How does an antibody cover a greasy patch that has charges of both signs around its edge? That is the problem posed by our target, an SMI1/KNR4 family protein from Xanthomonadaceae. Its largely helical site sets aromatic and aliphatic side chains beside acids and arginines, and burying the first kind risks stripping water from the second.

Here is the target: MNTWQPITVEELNALIAEQLVDCSADQQEFFERFKVAPYLVPIARLGNTETVFIVAEAGDLVLYYEDVEEGFNISGLSPDGAIATPHCEQWELRHALIHLAVA

And here is the antibody Fv we start from: VH: QVQLVQSGAEVKKPGSSVKVSCKASGYNFDDHRIEWVRQAPGQGLEWMGIIYPVIDKIDYNQRFKGRVTITADESTSTAYMELSSLRSEDTAVYYCARLFFFSPKGGDLWGQGTLVTVSS VL: DIVMTQTPLSLSVTPGQPASISCRSSQSLLFSKGYNRLHWYLQKPGQSPQLLIYEASNRASGVPDRFSGSGSGTDFTLKISRVEAEDVGVYYCMQNLKSRATFGQGTKLEIK

Antibody residues carry the label VH or VL, and numbering runs sequentially along each chain, without an antibody scheme. Every structure and every effect on binding that I describe is inferred by computation, and none has been measured.

At the outset, VH F101, F102 and S103 hydrogen-bond through their backbone to target D26. The second VH loop lies along the target helix bearing H95, I98 and V102, while the first VL loop gathers around target F34. Each round makes replacements in the best design so far, which I call the current lead.

Round one tries VH F102I + VL K33Y, and the calculation disfavors it. The isoleucine still reaches target F30, but trades F34 for E29 and R33. The new VL tyrosine lacks the lysine's hydrogen bond to the target R33 backbone, and VL Y35 comes away from target F34. Poorer coverage of that ring may be the cost, though either replacement could be responsible. We keep the starting design.

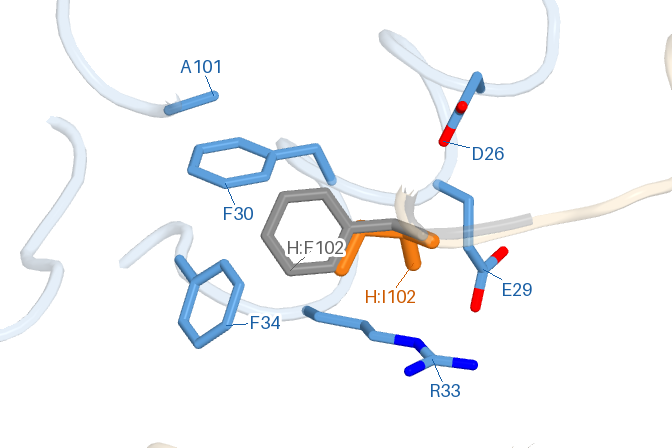
VH F102I near target F30, R33 and F34, with the old side chain in gray, the new one in orange and target residues in blue. Only one of the repeated predictions is pictured each time, with dashes for its possible hydrogen bonds; the text counts only contacts that most of the models share.

Round two, VH R33F + VH S103T, is favored. The VH arginine only grazed target D26, whereas the phenylalanine settles against target I98 and V102, a natural home for a nonpolar ring. The threonine gives up a backbone hydrogen bond to target D26, bonds to E29 instead and leans on R33. Both changes could help, and together they enter the current lead.

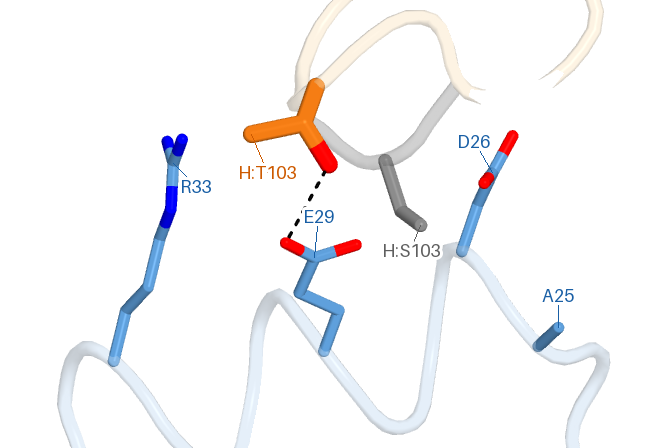
VH S103T beside target D26, E29 and R33.

In round three we have VH V54D + VL L29V, which the calculation favors. Where the VH valine rested on target H95, aspartate forms a salt bridge with target R94, and nearby VH Y52 gains a hydrogen bond to target Q27. VL position 29 has no lasting target contact in either form, so the charge pair is the likelier explanation. Both replacements are carried forward.

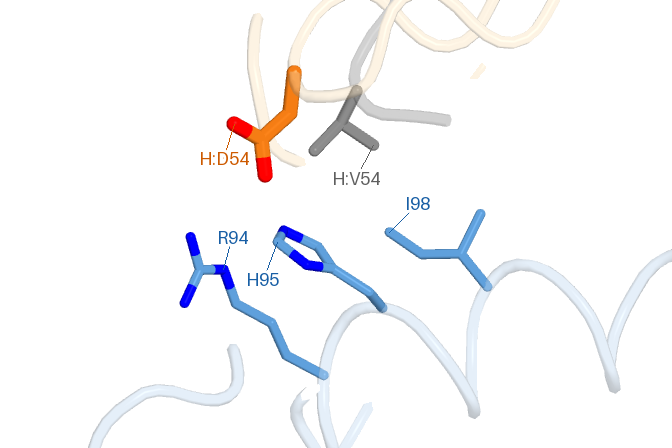
VH V54D with target R94, H95 and I98.

Round four brings VH D54Y + VL F31L and is disfavored. Tyrosine lies against target H95 but cannot supply the salt bridge to R94. Meanwhile, the VL phenylalanine spanned target F30, F34, A58 and A101, and leucine retains only F34. Fresh contacts from VH K105 and VL K33 apparently do not make up for these losses, and the current lead stands.

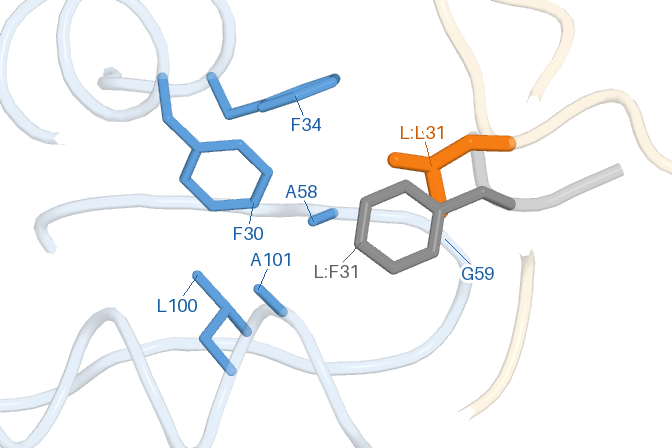
VL F31L among target F30, F34, A58 and A101.

For round five the replacements are VH Y52D + VL Y35T, and the calculation strongly disfavors them. In the current lead, the VH tyrosine bonds to target Q27 and rests on I98, while the VL tyrosine covers target R33 and F34. The variant cannot be placed reliably on the target, so I have no new contacts to describe. Removing a ring from each side of the site plausibly takes away too much support.

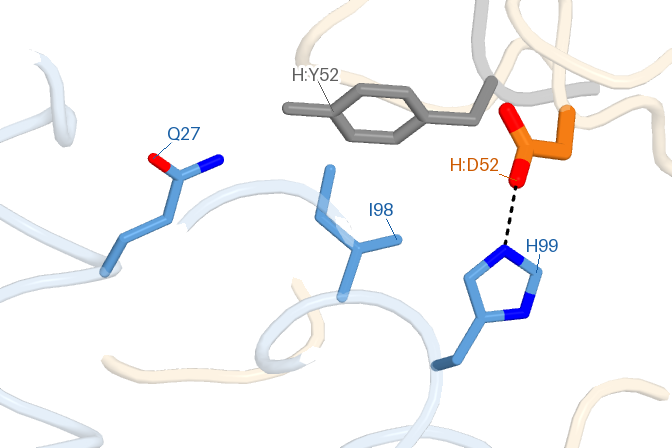
VH Y52D and target Q27, I98 and H99.

VH T103N + VL Y35N, round six, comes out disfavored. The VH asparagine moves its hydrogen bond from target E29 to D26 and lets go of F30 and R33. The VL asparagine hardly reaches target R33 and F34, where tyrosine offered a broad face. Both sites lose packing around the same arginine, so we cannot divide the blame.

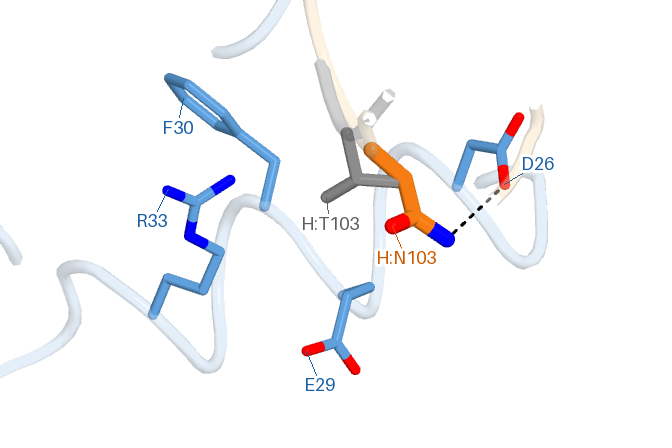
VH T103N alongside target D26, E29, F30 and R33.

Round seven pairs VH D54A + VL Y35N, and it too is disfavored. Alanine removes the salt bridge to target R94 and merely brushes H95, and the bond from VH Y52 to target Q27 disappears. This time the VL asparagine does stay against target R33 and F34. That makes the missing charge a reasonable suspect, without clearing the asparagine.

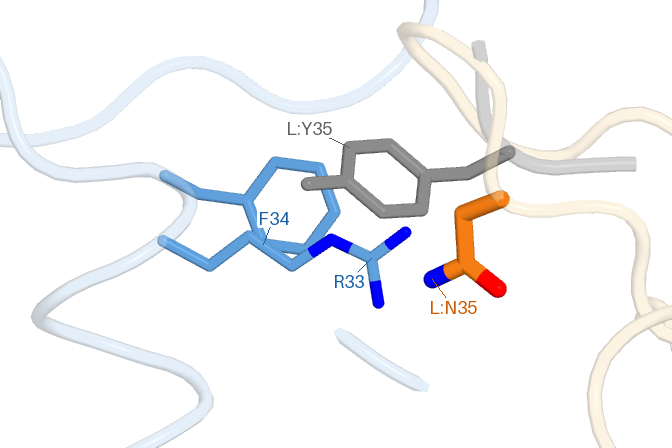
VL Y35N next to target R33 and F34.

With VH F101L + VL Y35N in round eight, the calculation again disfavors the variant. Leucine fails to hold the phenylalanine's contact with target V102, and the asparagine only skims target R33 and F34. VL Y35N has now fared worse with three different partners. That suggests the tyrosine matters, although we have not seen it replaced alone.

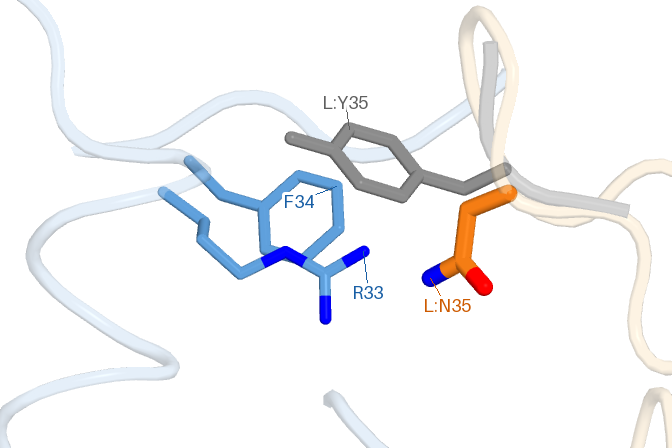
Target R33 and F34 with the VL Y35N replacement.

Round nine, VH I55R + VL Y35R, is heavily disfavored. The isoleucine lay against target H95 and I98, and the tyrosine against target R33 and F34. No dependable arrangement emerges for the variant. My inference is that each arginine sacrifices packing while bringing positive charge near a target arginine, R94 on one side and R33 on the other.

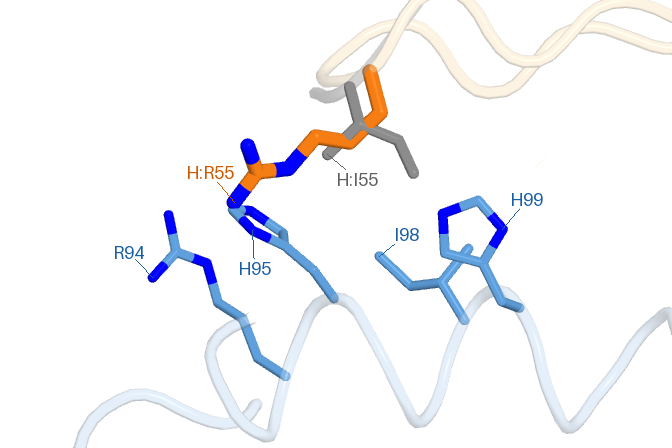
VH I55R, laid onto the earlier design's pose, with target R94, H95, I98 and H99.

In round ten, VL R37Y + VL K98I is disfavored by the calculation. The arginine donated a hydrogen bond to the backbone of target A101, whereas tyrosine makes only a glancing contact with target F34. The lysine reached target A103, and isoleucine finds no stable partner. Long, flexible side chains may be better at reaching this end of the target chain.

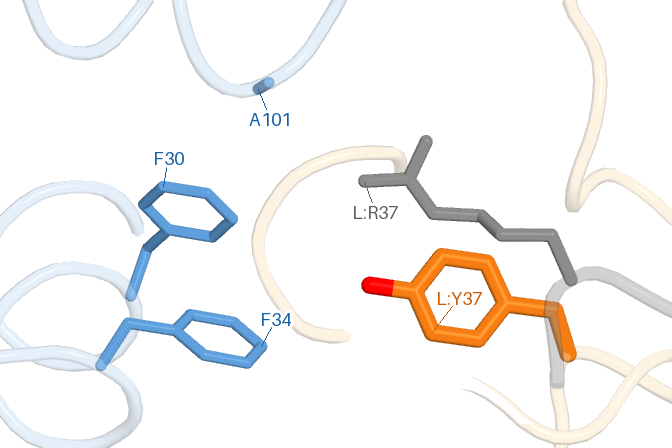
VL R37Y near target F30, F34 and A101.

Round eleven tests VH F33M + VH F102Q, disfavored by a wide margin. Methionine loses the ring's contact with target V102. VH F102 had been nestled among target D26, Q27, F30, I98 and A101, touching both helical stretches, and glutamine keeps only F30. A polar amide seems a poor substitute in that largely nonpolar space, though the methionine may share the cost. The current lead is still the one from round three.

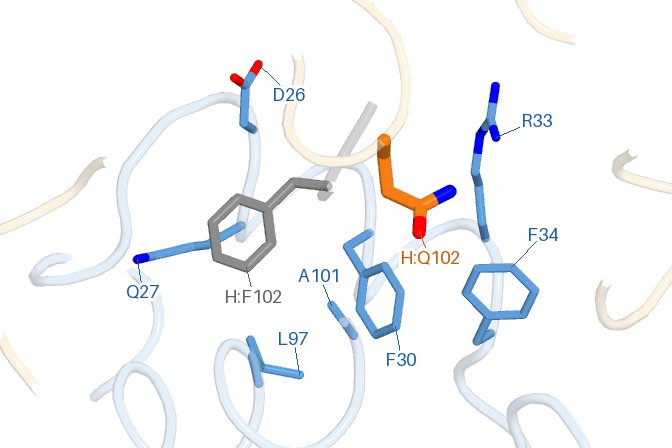
VH F102Q amid target D26, Q27, F30 and A101.

Round twelve introduces VH D30N + VH K57L, and the calculation favors the pair. The aspartate had no persistent contact, while the asparagine residue makes a backbone hydrogen bond to target R94. At VH position 57, lysine against target V102 gives way to leucine against H99, which may allow packing without the cost of desolvating a charge. Their shares are unresolved, and both join the current lead.

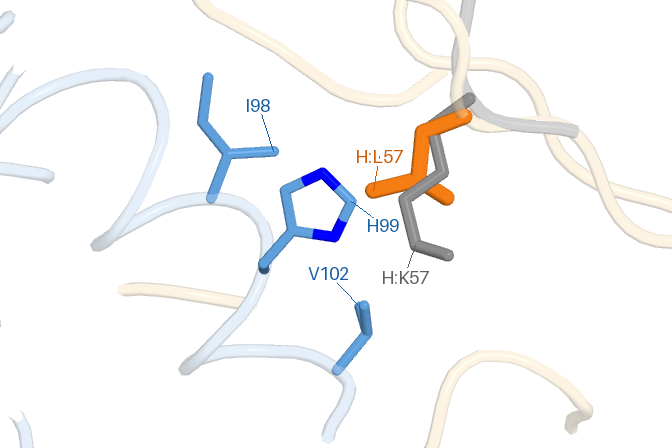
VH K57L beside target I98, H99 and V102.

Next is round thirteen, VH H32Y + VH L99V, which is disfavored. Histidine and tyrosine alike scarcely meet target D26, and VH position 99 has no steady hold on the target before or after. The direct contacts therefore explain little. Elsewhere, VH N30 loses its bond to target R94 as VH D54 gains one to target H95, hinting at an indirect shift.

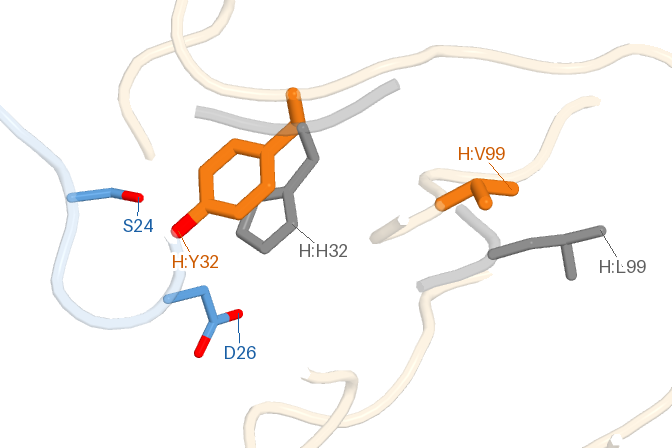
VH H32Y + VH L99V with target S24 and D26.

On VH H32Y + VH Y52F, round fourteen, the calculation is essentially neutral. VH Y32 now hydrogen-bonds to target D26. VH F52, lacking the hydroxyl, drops the bond to target Q27 but stays on I98. The gain may offset the loss, or neither bond may count for much. We stay with the current lead.

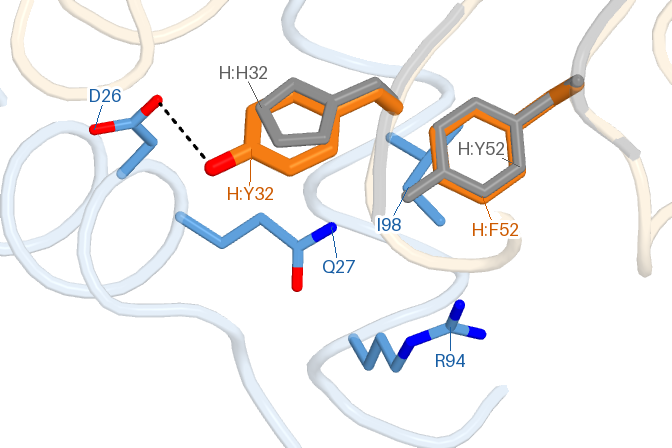
VH H32Y + VH Y52F with target D26, Q27, R94 and I98.

Round fifteen, VH Y52F + VL A56V, is neither favored nor disfavored. Again the ring remains on target I98 without bonding to Q27. VL position 56 stays out of regular contact, though VL F31 picks up a backbone hydrogen bond with target G59. Taken with the previous round, this suggests that the ring at VH position 52 matters more than its hydroxyl. Neither replacement is kept.

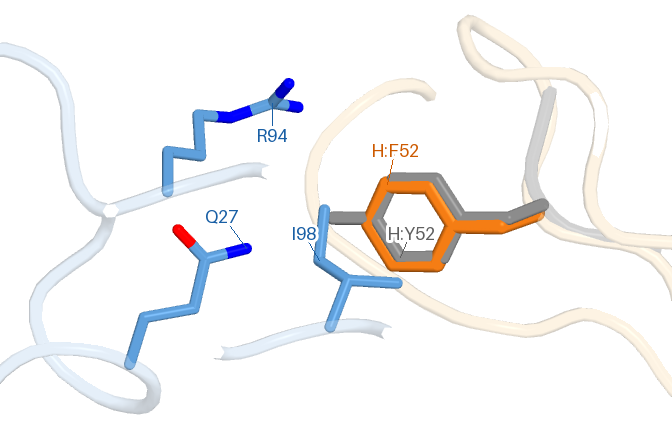
VH Y52F near target Q27, R94 and I98.

Round sixteen makes VH L99V + VL L30V, and the calculation disfavors it. Neither position engages the target steadily, as leucine or as valine. Yet much of round thirteen's pattern returns: VH N30 releases target R94, and VH T103 leaves target F30. Since VH L99V is common to both rounds, that leucine may help position the contacting loops.

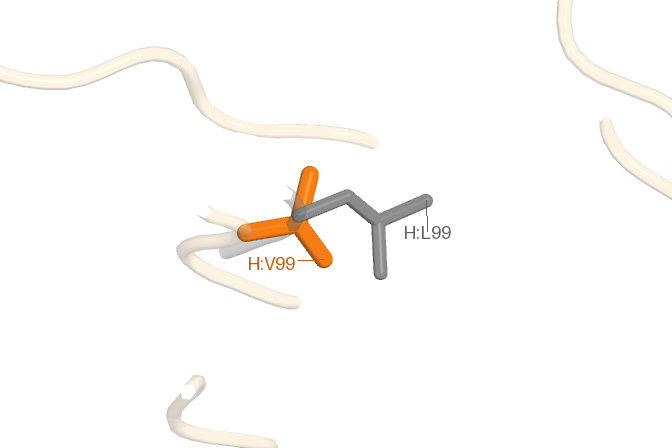
VH L99V, with no target residue close enough to be drawn.

In round seventeen, VH D31T + VL S32D is disfavored. Threonine only just reaches target S24, against which the VH aspartate sat. The new VL aspartate preserves the serine's bond to the target G59 backbone and its contact with F34, but loses A58. A charge may be unwelcome beside those nonpolar groups, and the bond from VH N30 to target R94 is lost as well.

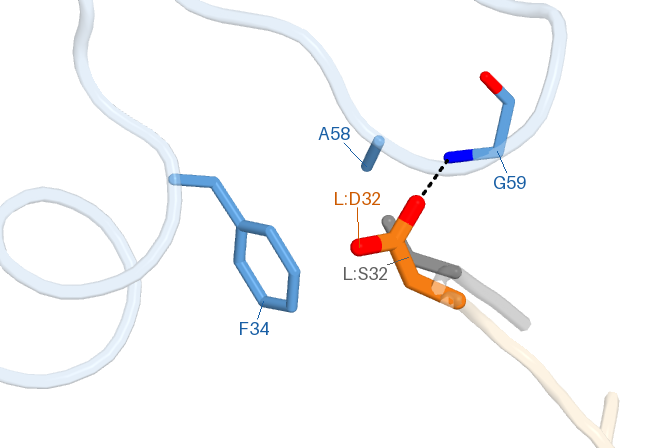
VL S32D by target F34, A58 and G59.

The best design overall is thus the lead from round twelve, which the calculation strongly favors over the start and models with a confident interface. It carries VH D30N + R33F + V54D + K57L + S103T, together with VL L29V.

Its sequence is: VH: QVQLVQSGAEVKKPGSSVKVSCKASGYNFNDHFIEWVRQAPGQGLEWMGIIYPDIDLIDYNQRFKGRVTITADESTSTAYMELSSLRSEDTAVYYCARLFFFTPKGGDLWGQGTLVTVSS VL: DIVMTQTPLSLSVTPGQPASISCRSSQSVLFSKGYNRLHWYLQKPGQSPQLLIYEASNRASGVPDRFSGSGSGTDFTLKISRVEAEDVGVYYCMQNLKSRATFGQGTKLEIK

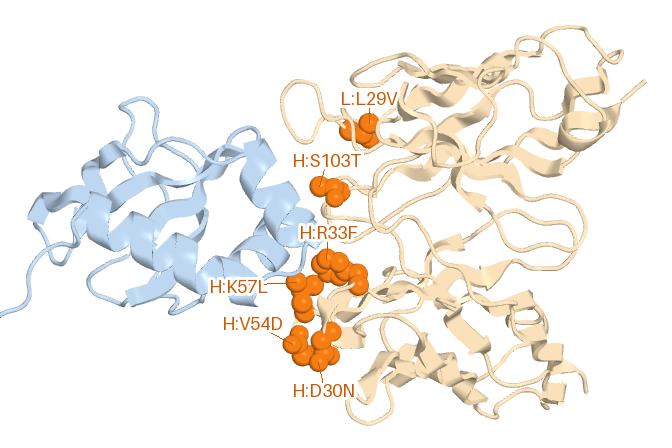
The whole final complex, with the target in pale blue, the binder in pale orange and side chains that differ from the start as orange spheres.

So what does this target want? Bearing in mind that replacements always came in pairs, the predictions favor aromatic rings over its nonpolar center. VH F102 spans target F30, I98 and A101, VH F33 and F101 meet target V102, and either tyrosine or phenylalanine at VH position 52 covers target I98. VL F31 and Y35 close around target F34.

At the rim, they favor matched polar partners: VH D54 and N30 for target R94, VH T103 and K105 for target E29, VL E55 for target R33, and VL R37 for the target A101 backbone. Aliphatic VH I55 and L57 suit the stretch from target H95 to H99, and the small, neutral VL S32 fits beside target A58.

For predicted binding, the things to avoid are trading the central rings for aliphatic or polar side chains, removing the acid that faces target R94, and putting arginine at the packing positions beside the target's own arginines. The predictions also favor keeping VH L99, a reminder that a residue may matter without holding the target itself.